# Fitting an antibody Fv to a hydrophobic site with an acidic edge

This site on a ketosteroid isomerase family protein mixes exposed phenylalanines and leucines, mostly on loops, with nearby glutamates. A binder has to cover the greasy surface without stripping water from charged groups and leaving them unpaired. All structures and binding effects here are model predictions, not experimental findings.

Target sequence: MTIANTEHSRITIEGIDEPTISRYFETLNAGEFGQTAGLFAESGTLIAPFEEGVTGREAIEAYLSEEAKGLIAFPRQGTREVFEDGSLQIVVVGKVQTPLFTVNVEWTFRLTPAGQIESVTVKLLANPRELLNLRQFA

Starting Fv: VH: QVQLVQSGAEVKKPGASVKVSCKAFGYTFTDYLIHWVRQAPGQGLEWVGWINPDSGITNYAQKFQGRVTMTRDTSISTAYMELSRLRSDDTAVYYCARMDLYYIALDIWGQGTMVTVSS VL: DIQMTQSPSSVSASVGDRVTIACRASESVQLFFNWYQQRPGKAPQLLIYARKQLQSGVPSRFSGSGSGTDFTLTINSLQPEDFATYYCQQVLSIPLTFGGGTKLEIK

The two are predicted to dock like this:
Amino acid sequence: MTIANTEHSRITIEGIDEPTISRYFETLNAGEFGQTAGLFAESGTLIAPFEEGVTGREAIEAYLSEEAKGLIAFPRQGTREVFEDGSLQIVVVGKVQTPLFTVNVEWTFRLTPAGQIESVTVKLLANPRELLNLRQFA
Amino acid sequence: QVQLVQSGAEVKKPGASVKVSCKAFGYTFTDYLIHWVRQAPGQGLEWVGWINPDSGITNYAQKFQGRVTMTRDTSISTAYMELSRLRSDDTAVYYCARMDLYYIALDIWGQGTMVTVSS
Amino acid sequence: DIQMTQSPSSVSASVGDRVTIACRASESVQLFFNWYQQRPGKAPQLLIYARKQLQSGVPSRFSGSGSGTDFTLTINSLQPEDFATYYCQQVLSIPLTFGGGTKLEIK
């Protein structure tokens, strides 16, 4: 049985109000991977845990369709840094629910000045000391 | 050094019960799941279930539901698996193994405990 | 249940050979895929986790590849200690399941 939704379309992340970030998680959790891939710049890169990276919207959509189906992200909070050229780095921490476990995850996004995702790096965080250090993002 | 040390071999008759112990050394016992996996002679590996030593929560493979009980004693860093109403096809080596939730893999295994069920 | 099918069930090879072992899952197991090595009379040992990540202490002659349902373990330049049985495992869903094993024997 898949999780039925009544309020799955909106995600609030403490410390982050950039629409691109919320839409990334909303579309990902909805399984709308074409829309997720569409948030990336044309040469954008997704770097999944333990992997080297996938570049380009078509490749990202194909990757997510095979590798992210059935996984639900629960981003909780994040921090942002704005650079002089208008680009952003955004670090989000939260959890991903697999069919068996819930694992702690860190997403590091780089956004272009136009608000497209240039890259996102996804890391698993299972070490209790790493969880304590993540509280410093607030 | 990180290791799991299991109790010794057991010989049982059909209908009896067996309780195998698995003592953890060299790491924080409650930070890792403990799985039990068995291997009948000449056969492959079969998952029996797991216990979370921190919470005591368990999950068993359906075929063992009602016959297996997994417990632990955190004061001596030891997990237990008890299998009841034994039958000859329960003859196997029983392994405990820890699972790291970062790797999601069984990274340390006990040496195994042979349980022989014969009339 | 997710069934894991290994092939071949046994392989004869010589020291120095390159060997590949296949594992097919009955449905996609995504990243949740591991390889184990079991030497005769010993407990299994973790070899590869997350499809292709080598466990600490595993020689670089071992590599994993594949995604979705089709996975391969490759051993380059076999050594005497590599003659063992190899098991794949999925950890996506309960019950956790292993492949039937591939026994690697000296020719």

Numbering is sequential along each chain, not by an antibody scheme. At the start, the light chain surrounds target Phe50, pairs its Arg51 with target Glu51 and Glu67, and lays CDR-L3 against target Pro99 and Leu100. Heavy CDR-H3 reaches target Phe50, Phe101, Leu124 and Ala126.

## 1. Light Gln30

When you put glutamate in place of light Gln30, predicted affinity falls sharply. The glutamine packs against target Glu67 and hydrogen-bonds to the backbone of target Lys69, whereas the variant cannot be placed reliably. Probably the trouble is a lost hydrogen-bond donor and a new negative charge beside an acid. The start remains the working design.

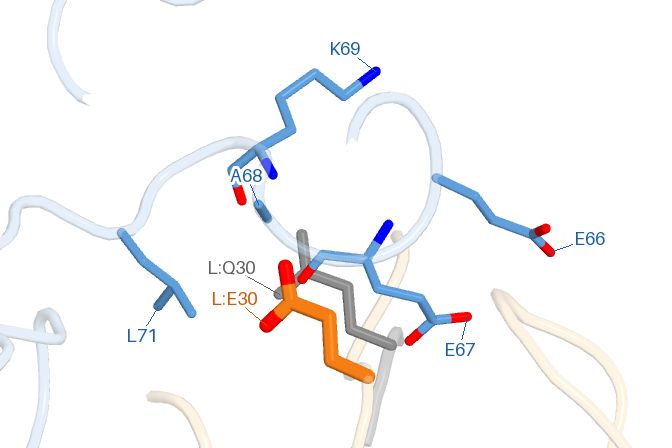
Glutamate (orange) in place of light Gln30 (gray), with target Glu66, Glu67 and Lys69 in blue. Only one of the repeated predictions is pictured each time, with dashes for its possible hydrogen bonds; some don't hold up in repeat predictions, and the text doesn't count them.

## 2. Heavy Tyr102

With arginine in place of heavy Tyr102, modelled affinity increases. Tyrosine lies against target Phe50, Leu124 and Ala126; arginine lies along Leu125 and Ala126. Heavy Asp31, Leu101 and Tyr103 also pick up target Asn127, Val103 and Phe50, respectively. No new salt bridge appears, so the flexible side chain may help by letting its neighbours settle. The mutation is carried forward.

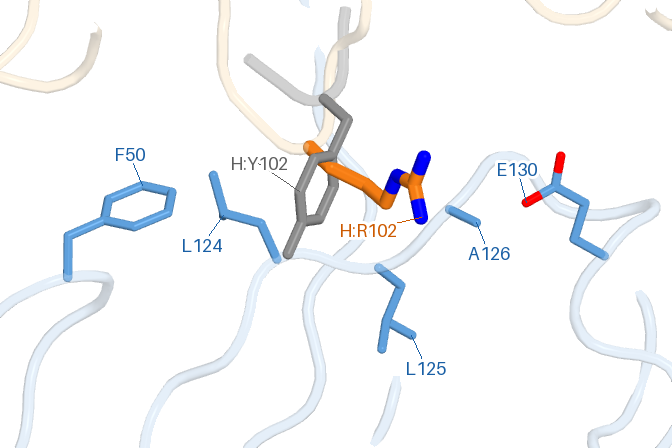
Arginine in place of heavy Tyr102, with target Phe50, Leu124, Leu125 and Ala126.

## 3. Light Leu92

Isoleucine in place of light Leu92 has an essentially neutral influence on predicted binding. From CDR-L3, either isomer rests on target Pro99. Heavy Leu101 and light Leu31 and Leu96 lose some packing, at little apparent cost. Leucine stays.

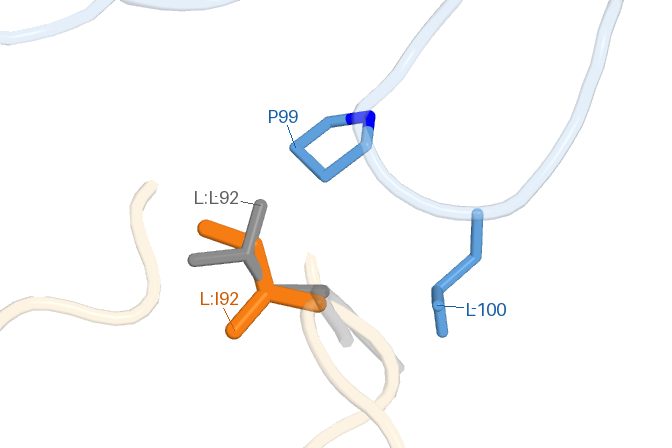
Isoleucine in place of light Leu92, with target Pro99 and Leu100.

## 4. Light Leu31 and Ile94

The computed effect of isoleucine in place of light Leu31, together with proline in place of light Ile94, is beneficial. Residue 31 leaves target Phe50 and hydrogen-bonds through its own backbone to target Glu67. Proline keeps the contact with target Leu100, which heavy Trp50 now joins, while heavy Asp31 slips off target Asn127. Proline may stiffen CDR-L3, but neither mutation can be credited alone. Both enter the working design.

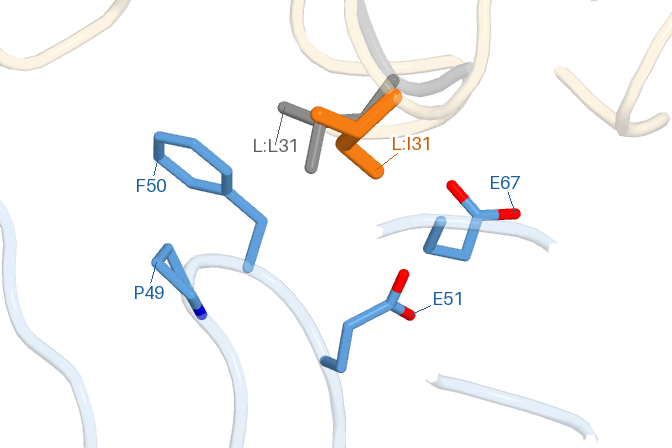
Isoleucine in place of light Leu31, with target Phe50, Glu51 and Glu67.

## 5. Light Leu92 and Leu96

For phenylalanine in place of light Leu92 and histidine in place of light Leu96, the predicted verdict is much worse binding. These leucines cover target Pro99 and Leu100, respectively, and the variant yields no trustworthy arrangement. Rings may crowd this loop, or histidine may be too polar for it. Both leucines are retained.

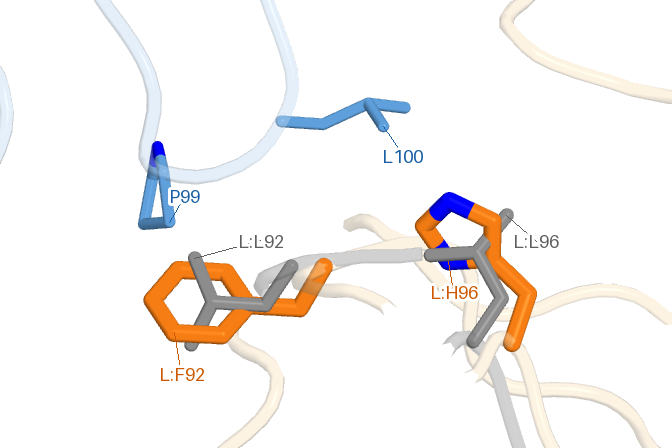
Phenylalanine and histidine in place of light Leu92 and Leu96, with target Pro99 and Leu100.

## 6. Heavy Trp50

When you put leucine in place of heavy Trp50, predicted affinity roughly holds. This CDR-H2 position trades target Leu100 for Leu134. Heavy Leu33, Asn52 and Asn59 gain target Phe101, Leu132 and Leu100, respectively, while heavy Ile104 loses target Leu124. The gains and losses seem to cancel, and the working design keeps tryptophan.

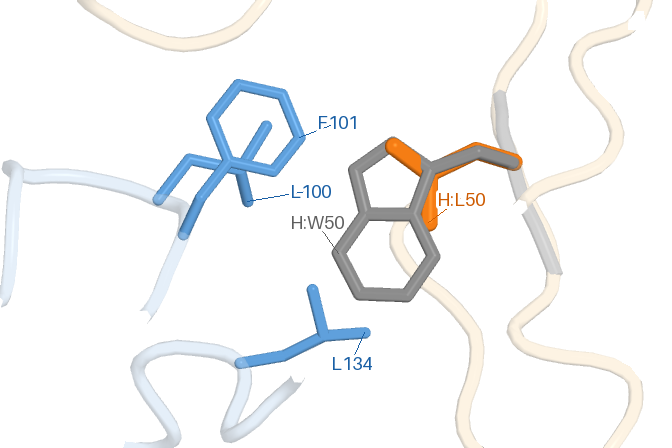
Leucine in place of heavy Trp50, the old binder laid onto the new pose, with target Leu100, Phe101 and Leu134.

## 7. Heavy Asp31 and Met99

As a result of asparagine in place of heavy Asp31 and arginine in place of heavy Met99, modelled affinity decreases steeply. The aspartate only grazes target Asn127, but the methionine sits against target Phe101. Putting a charge into that hydrophobic contact is the likelier fault, though paired mutations and an uncertain pose leave this unproven. Neither is kept.

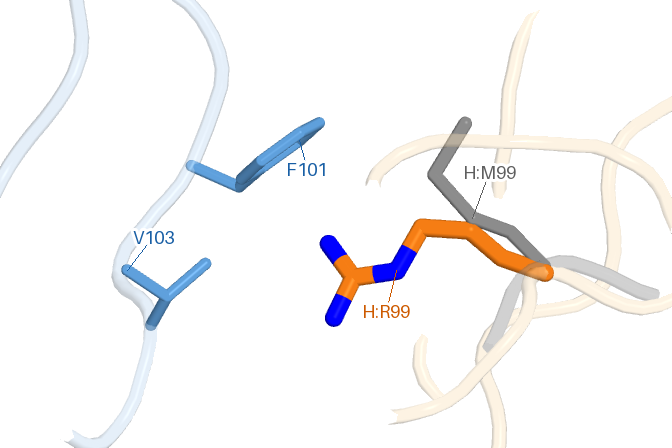
Arginine in place of heavy Met99, the variant laid onto the earlier pose, with target Phe101 and Val103.

## 8. Light Gln30

Glycine in place of light Gln30 strongly disfavors predicted binding. In the working design, glutamine lies against target Glu67 and hydrogen-bonds to its backbone; glycine hardly reaches it. Heavy Arg102 gains a salt bridge to target Glu130 and light Ile31 meets target Phe50, but these apparently cannot replace the CDR-L1 anchor. Glutamine stays.

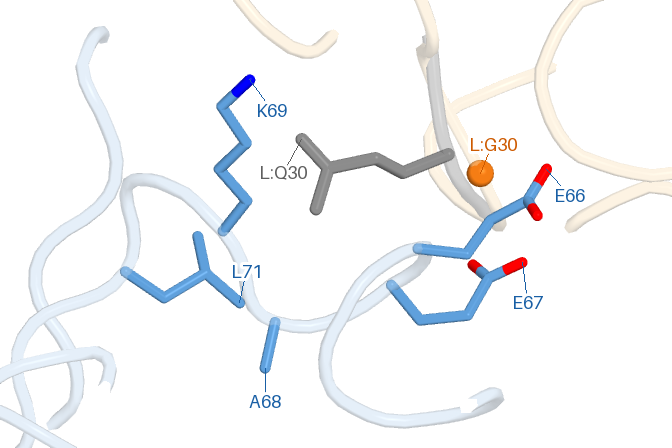
Glycine in place of light Gln30, with target Glu67, Ala68 and Lys69.

## 9. Light Gln30 and Arg51

The expected effect of tyrosine in place of light Gln30, with histidine in place of light Arg51, is severely detrimental. Tyrosine gives up target Glu67 for Lys69 and Pro99. Histidine touches target Glu66 and hydrogen-bonds to Glu67, but arginine's salt bridges are gone.

The pose shifts too: heavy Arg102 moves from target Leu125 to Phe50 and Leu124, and heavy Trp50 and Leu101 lose target Leu100 and Val103. A mostly neutral histidine plausibly serves the acids poorly, although either mutation could drive the loss. Both are dropped.

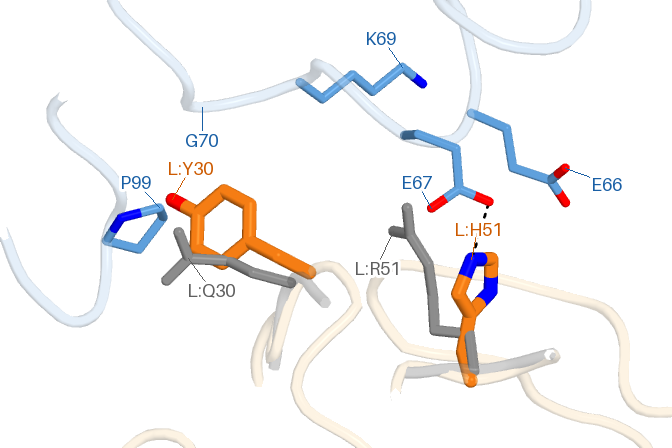
Tyrosine and histidine in place of light Gln30 and Arg51, the old binder laid onto the new pose, with target Glu66, Glu67, Lys69 and Pro99.

## 10. Light Ile31 and Ala50

For histidine in place of light Ile31 and valine in place of light Ala50, the computed verdict is far weaker binding. Beforehand, the isoleucine backbone bonds to target Glu67 and the alanine sits against target Phe50. Afterwards, the model settles on no dependable complex. Valine may be too bulky, or histidine may disturb CDR-L1. The working design is unchanged.

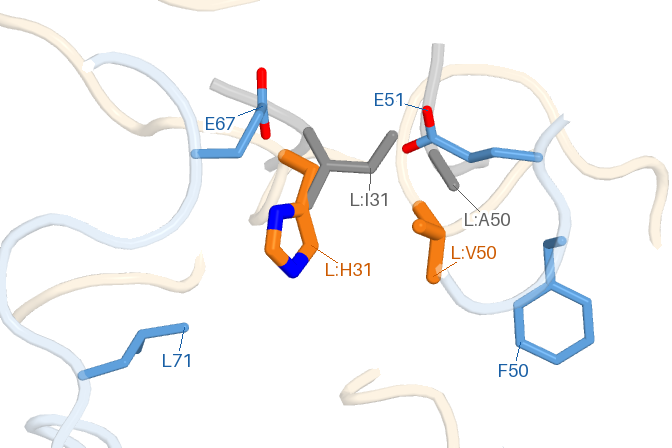
Histidine and valine in place of light Ile31 and Ala50, with target Phe50, Glu51 and Glu67.

## 11. Light Gln30

When you put asparagine in place of light Gln30, predicted affinity falls a long way. The amide survives, but on an arm one methylene shorter, which may no longer reach the backbone of target Glu67. The variant's geometry is too uncertain to confirm this. Glutamine is retained.

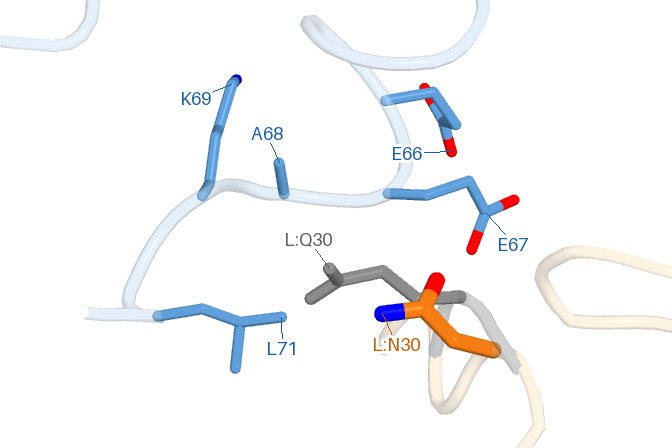
Asparagine in place of light Gln30, with target Glu67, Lys69 and Leu71.

## 12. Heavy Arg102

With tyrosine back in place of heavy Arg102, modelled affinity decreases greatly. The ring returns to target Phe50 and Leu124, keeping Ala126 but abandoning Leu125. Light Gln30 also loses its hydrogen bond to the target Glu67 backbone, suggesting that this CDR-H3 position influences how the light chain seats. The direction agrees with trial 2, and arginine stays.

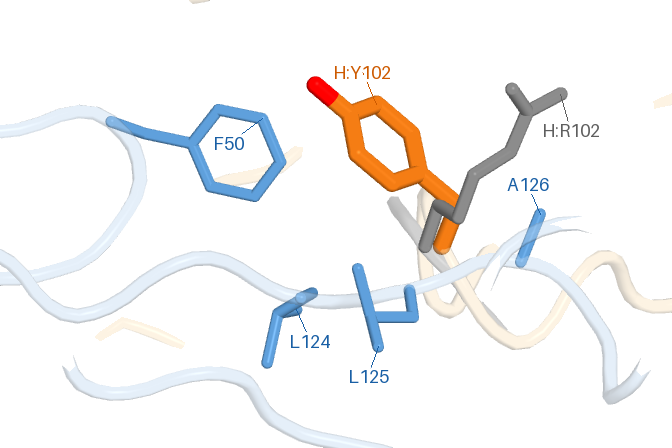
Tyrosine in place of heavy Arg102, with target Phe50, Leu124, Leu125 and Ala126.

## 13. Heavy Leu101

Tyrosine in place of heavy Leu101, within CDR-H3, strongly disfavors computed binding. Leucine spans target Phe101 and Val103, whereas tyrosine touches only the phenylalanine, which heavy Leu33 now also meets. A branched aliphatic side chain probably fits this surface better than a long, flat ring with a polar tip. Leucine is kept.

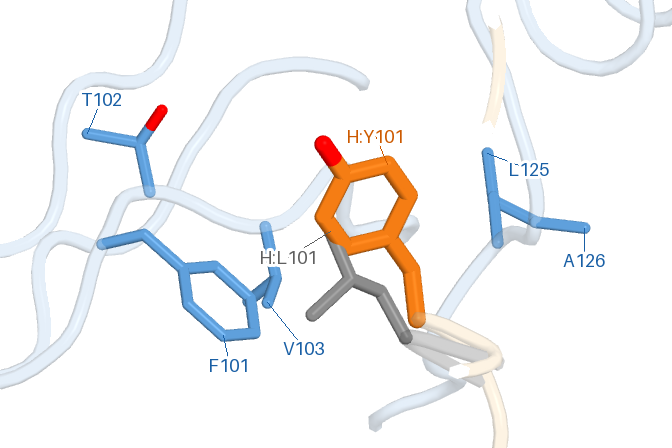
Tyrosine in place of heavy Leu101, with target Phe101, Thr102 and Val103.

## 14. Light Ser93

From alanine in place of light Ser93, no real effect on affinity is expected. Both residues merely brush target Pro99, so the hydroxyl seems to contribute little. Heavy Trp50 loses its contact with target Leu100 without an evident penalty. The working design keeps serine.

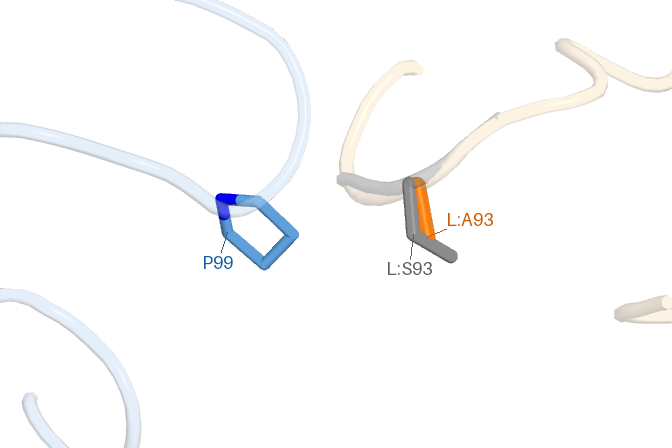
Alanine in place of light Ser93, with target Pro99.

## 15. Light Arg51 and Leu96

For asparagine in place of light Arg51 and phenylalanine in place of light Leu96, the predicted verdict is much poorer binding. Asparagine cannot reproduce the salt bridges to target Glu51 and Glu67, and phenylalanine may overfill the space where leucine meets target Leu100. No convincing pose emerges, and the blame cannot be divided. Neither mutation is adopted.

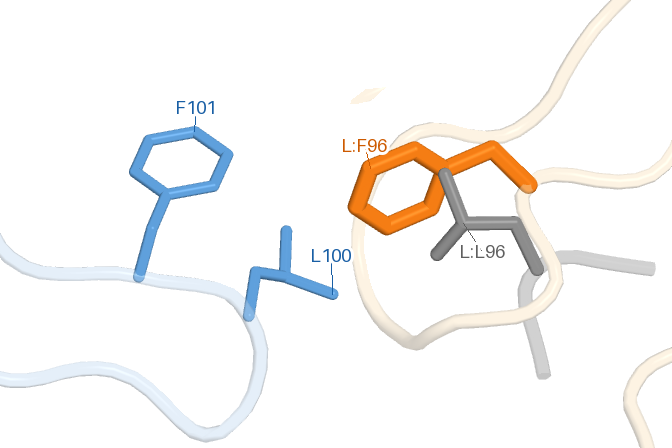
Phenylalanine in place of light Leu96, with target Leu100 and Phe101.

## 16. Light Leu96

When you put valine in place of light Leu96, predicted affinity rises. Valine still touches target Leu100, and heavy framework Trp47 now reaches that leucine too. Heavy Asp31 regains its packing against target Asn127. The smaller side chain may let the target loop settle further between the chains. Valine is carried forward.

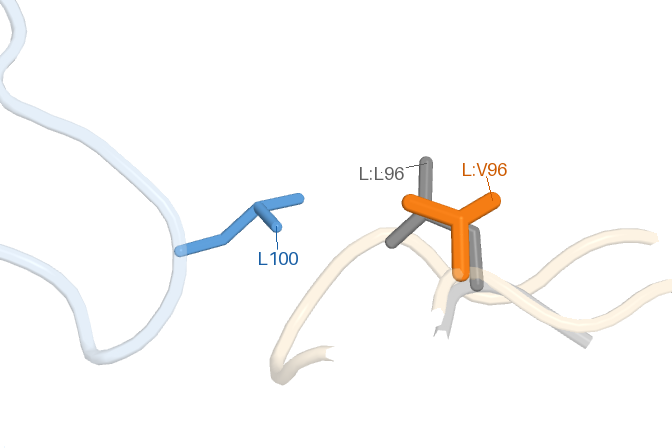
Valine in place of light Leu96, with target Leu100.

## The resulting design

The best design is that of trial 16, predicted to bind far better than the start. It carries heavy Arg102 and light Ile31, Pro94 and Val96, and its interface is modelled with confidence.

Final Fv: VH: QVQLVQSGAEVKKPGASVKVSCKAFGYTFTDYLIHWVRQAPGQGLEWVGWINPDSGITNYAQKFQGRVTMTRDTSISTAYMELSRLRSDDTAVYYCARMDLRYIALDIWGQGTMVTVSS VL: DIQMTQSPSSVSASVGDRVTIACRASESVQIFFNWYQQRPGKAPQLLIYARKQLQSGVPSRFSGSGSGTDFTLTINSLQPEDFATYYCQQVLSPPVTFGGGTKLEIK

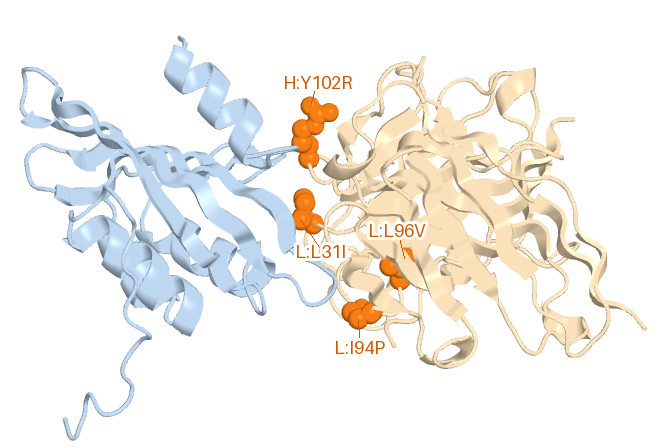
The whole final complex, target pale blue and binder pale orange, with side chains that differ from the start as orange spheres.

## What this target wants

At the acidic edge, the predictions favor glutamine at light 30, a neutral amide long enough to reach the backbone of target Glu67 and Lys69. Glutamate, glycine and asparagine each fare badly there. Light Arg51 supplies the countercharge for target Glu51 and Glu67 and looks worth keeping, though it is only ever replaced alongside another mutation. Nearby, light Tyr49, Ala50 and Gln53 cover target Phe50.

From target Pro99 to Val103, the models favor compact nonpolar partners: leucine or isoleucine at light 92, valine at light 96, and methionine and leucine at heavy 99 and 101. Light Pro94 is supported only as a pair with light Ile31. Against target Leu125 and Ala126, heavy 102 does better with arginine than tyrosine. There is some latitude at heavy 50, which accepts leucine, and light 93, which accepts alanine.

The predictions argue against shortening or acidifying light Gln30 and against tyrosine at heavy 101. Less certainly, because the evidence comes from paired mutations, they also disfavor rings at light 92 and 96 and a charge at heavy 99.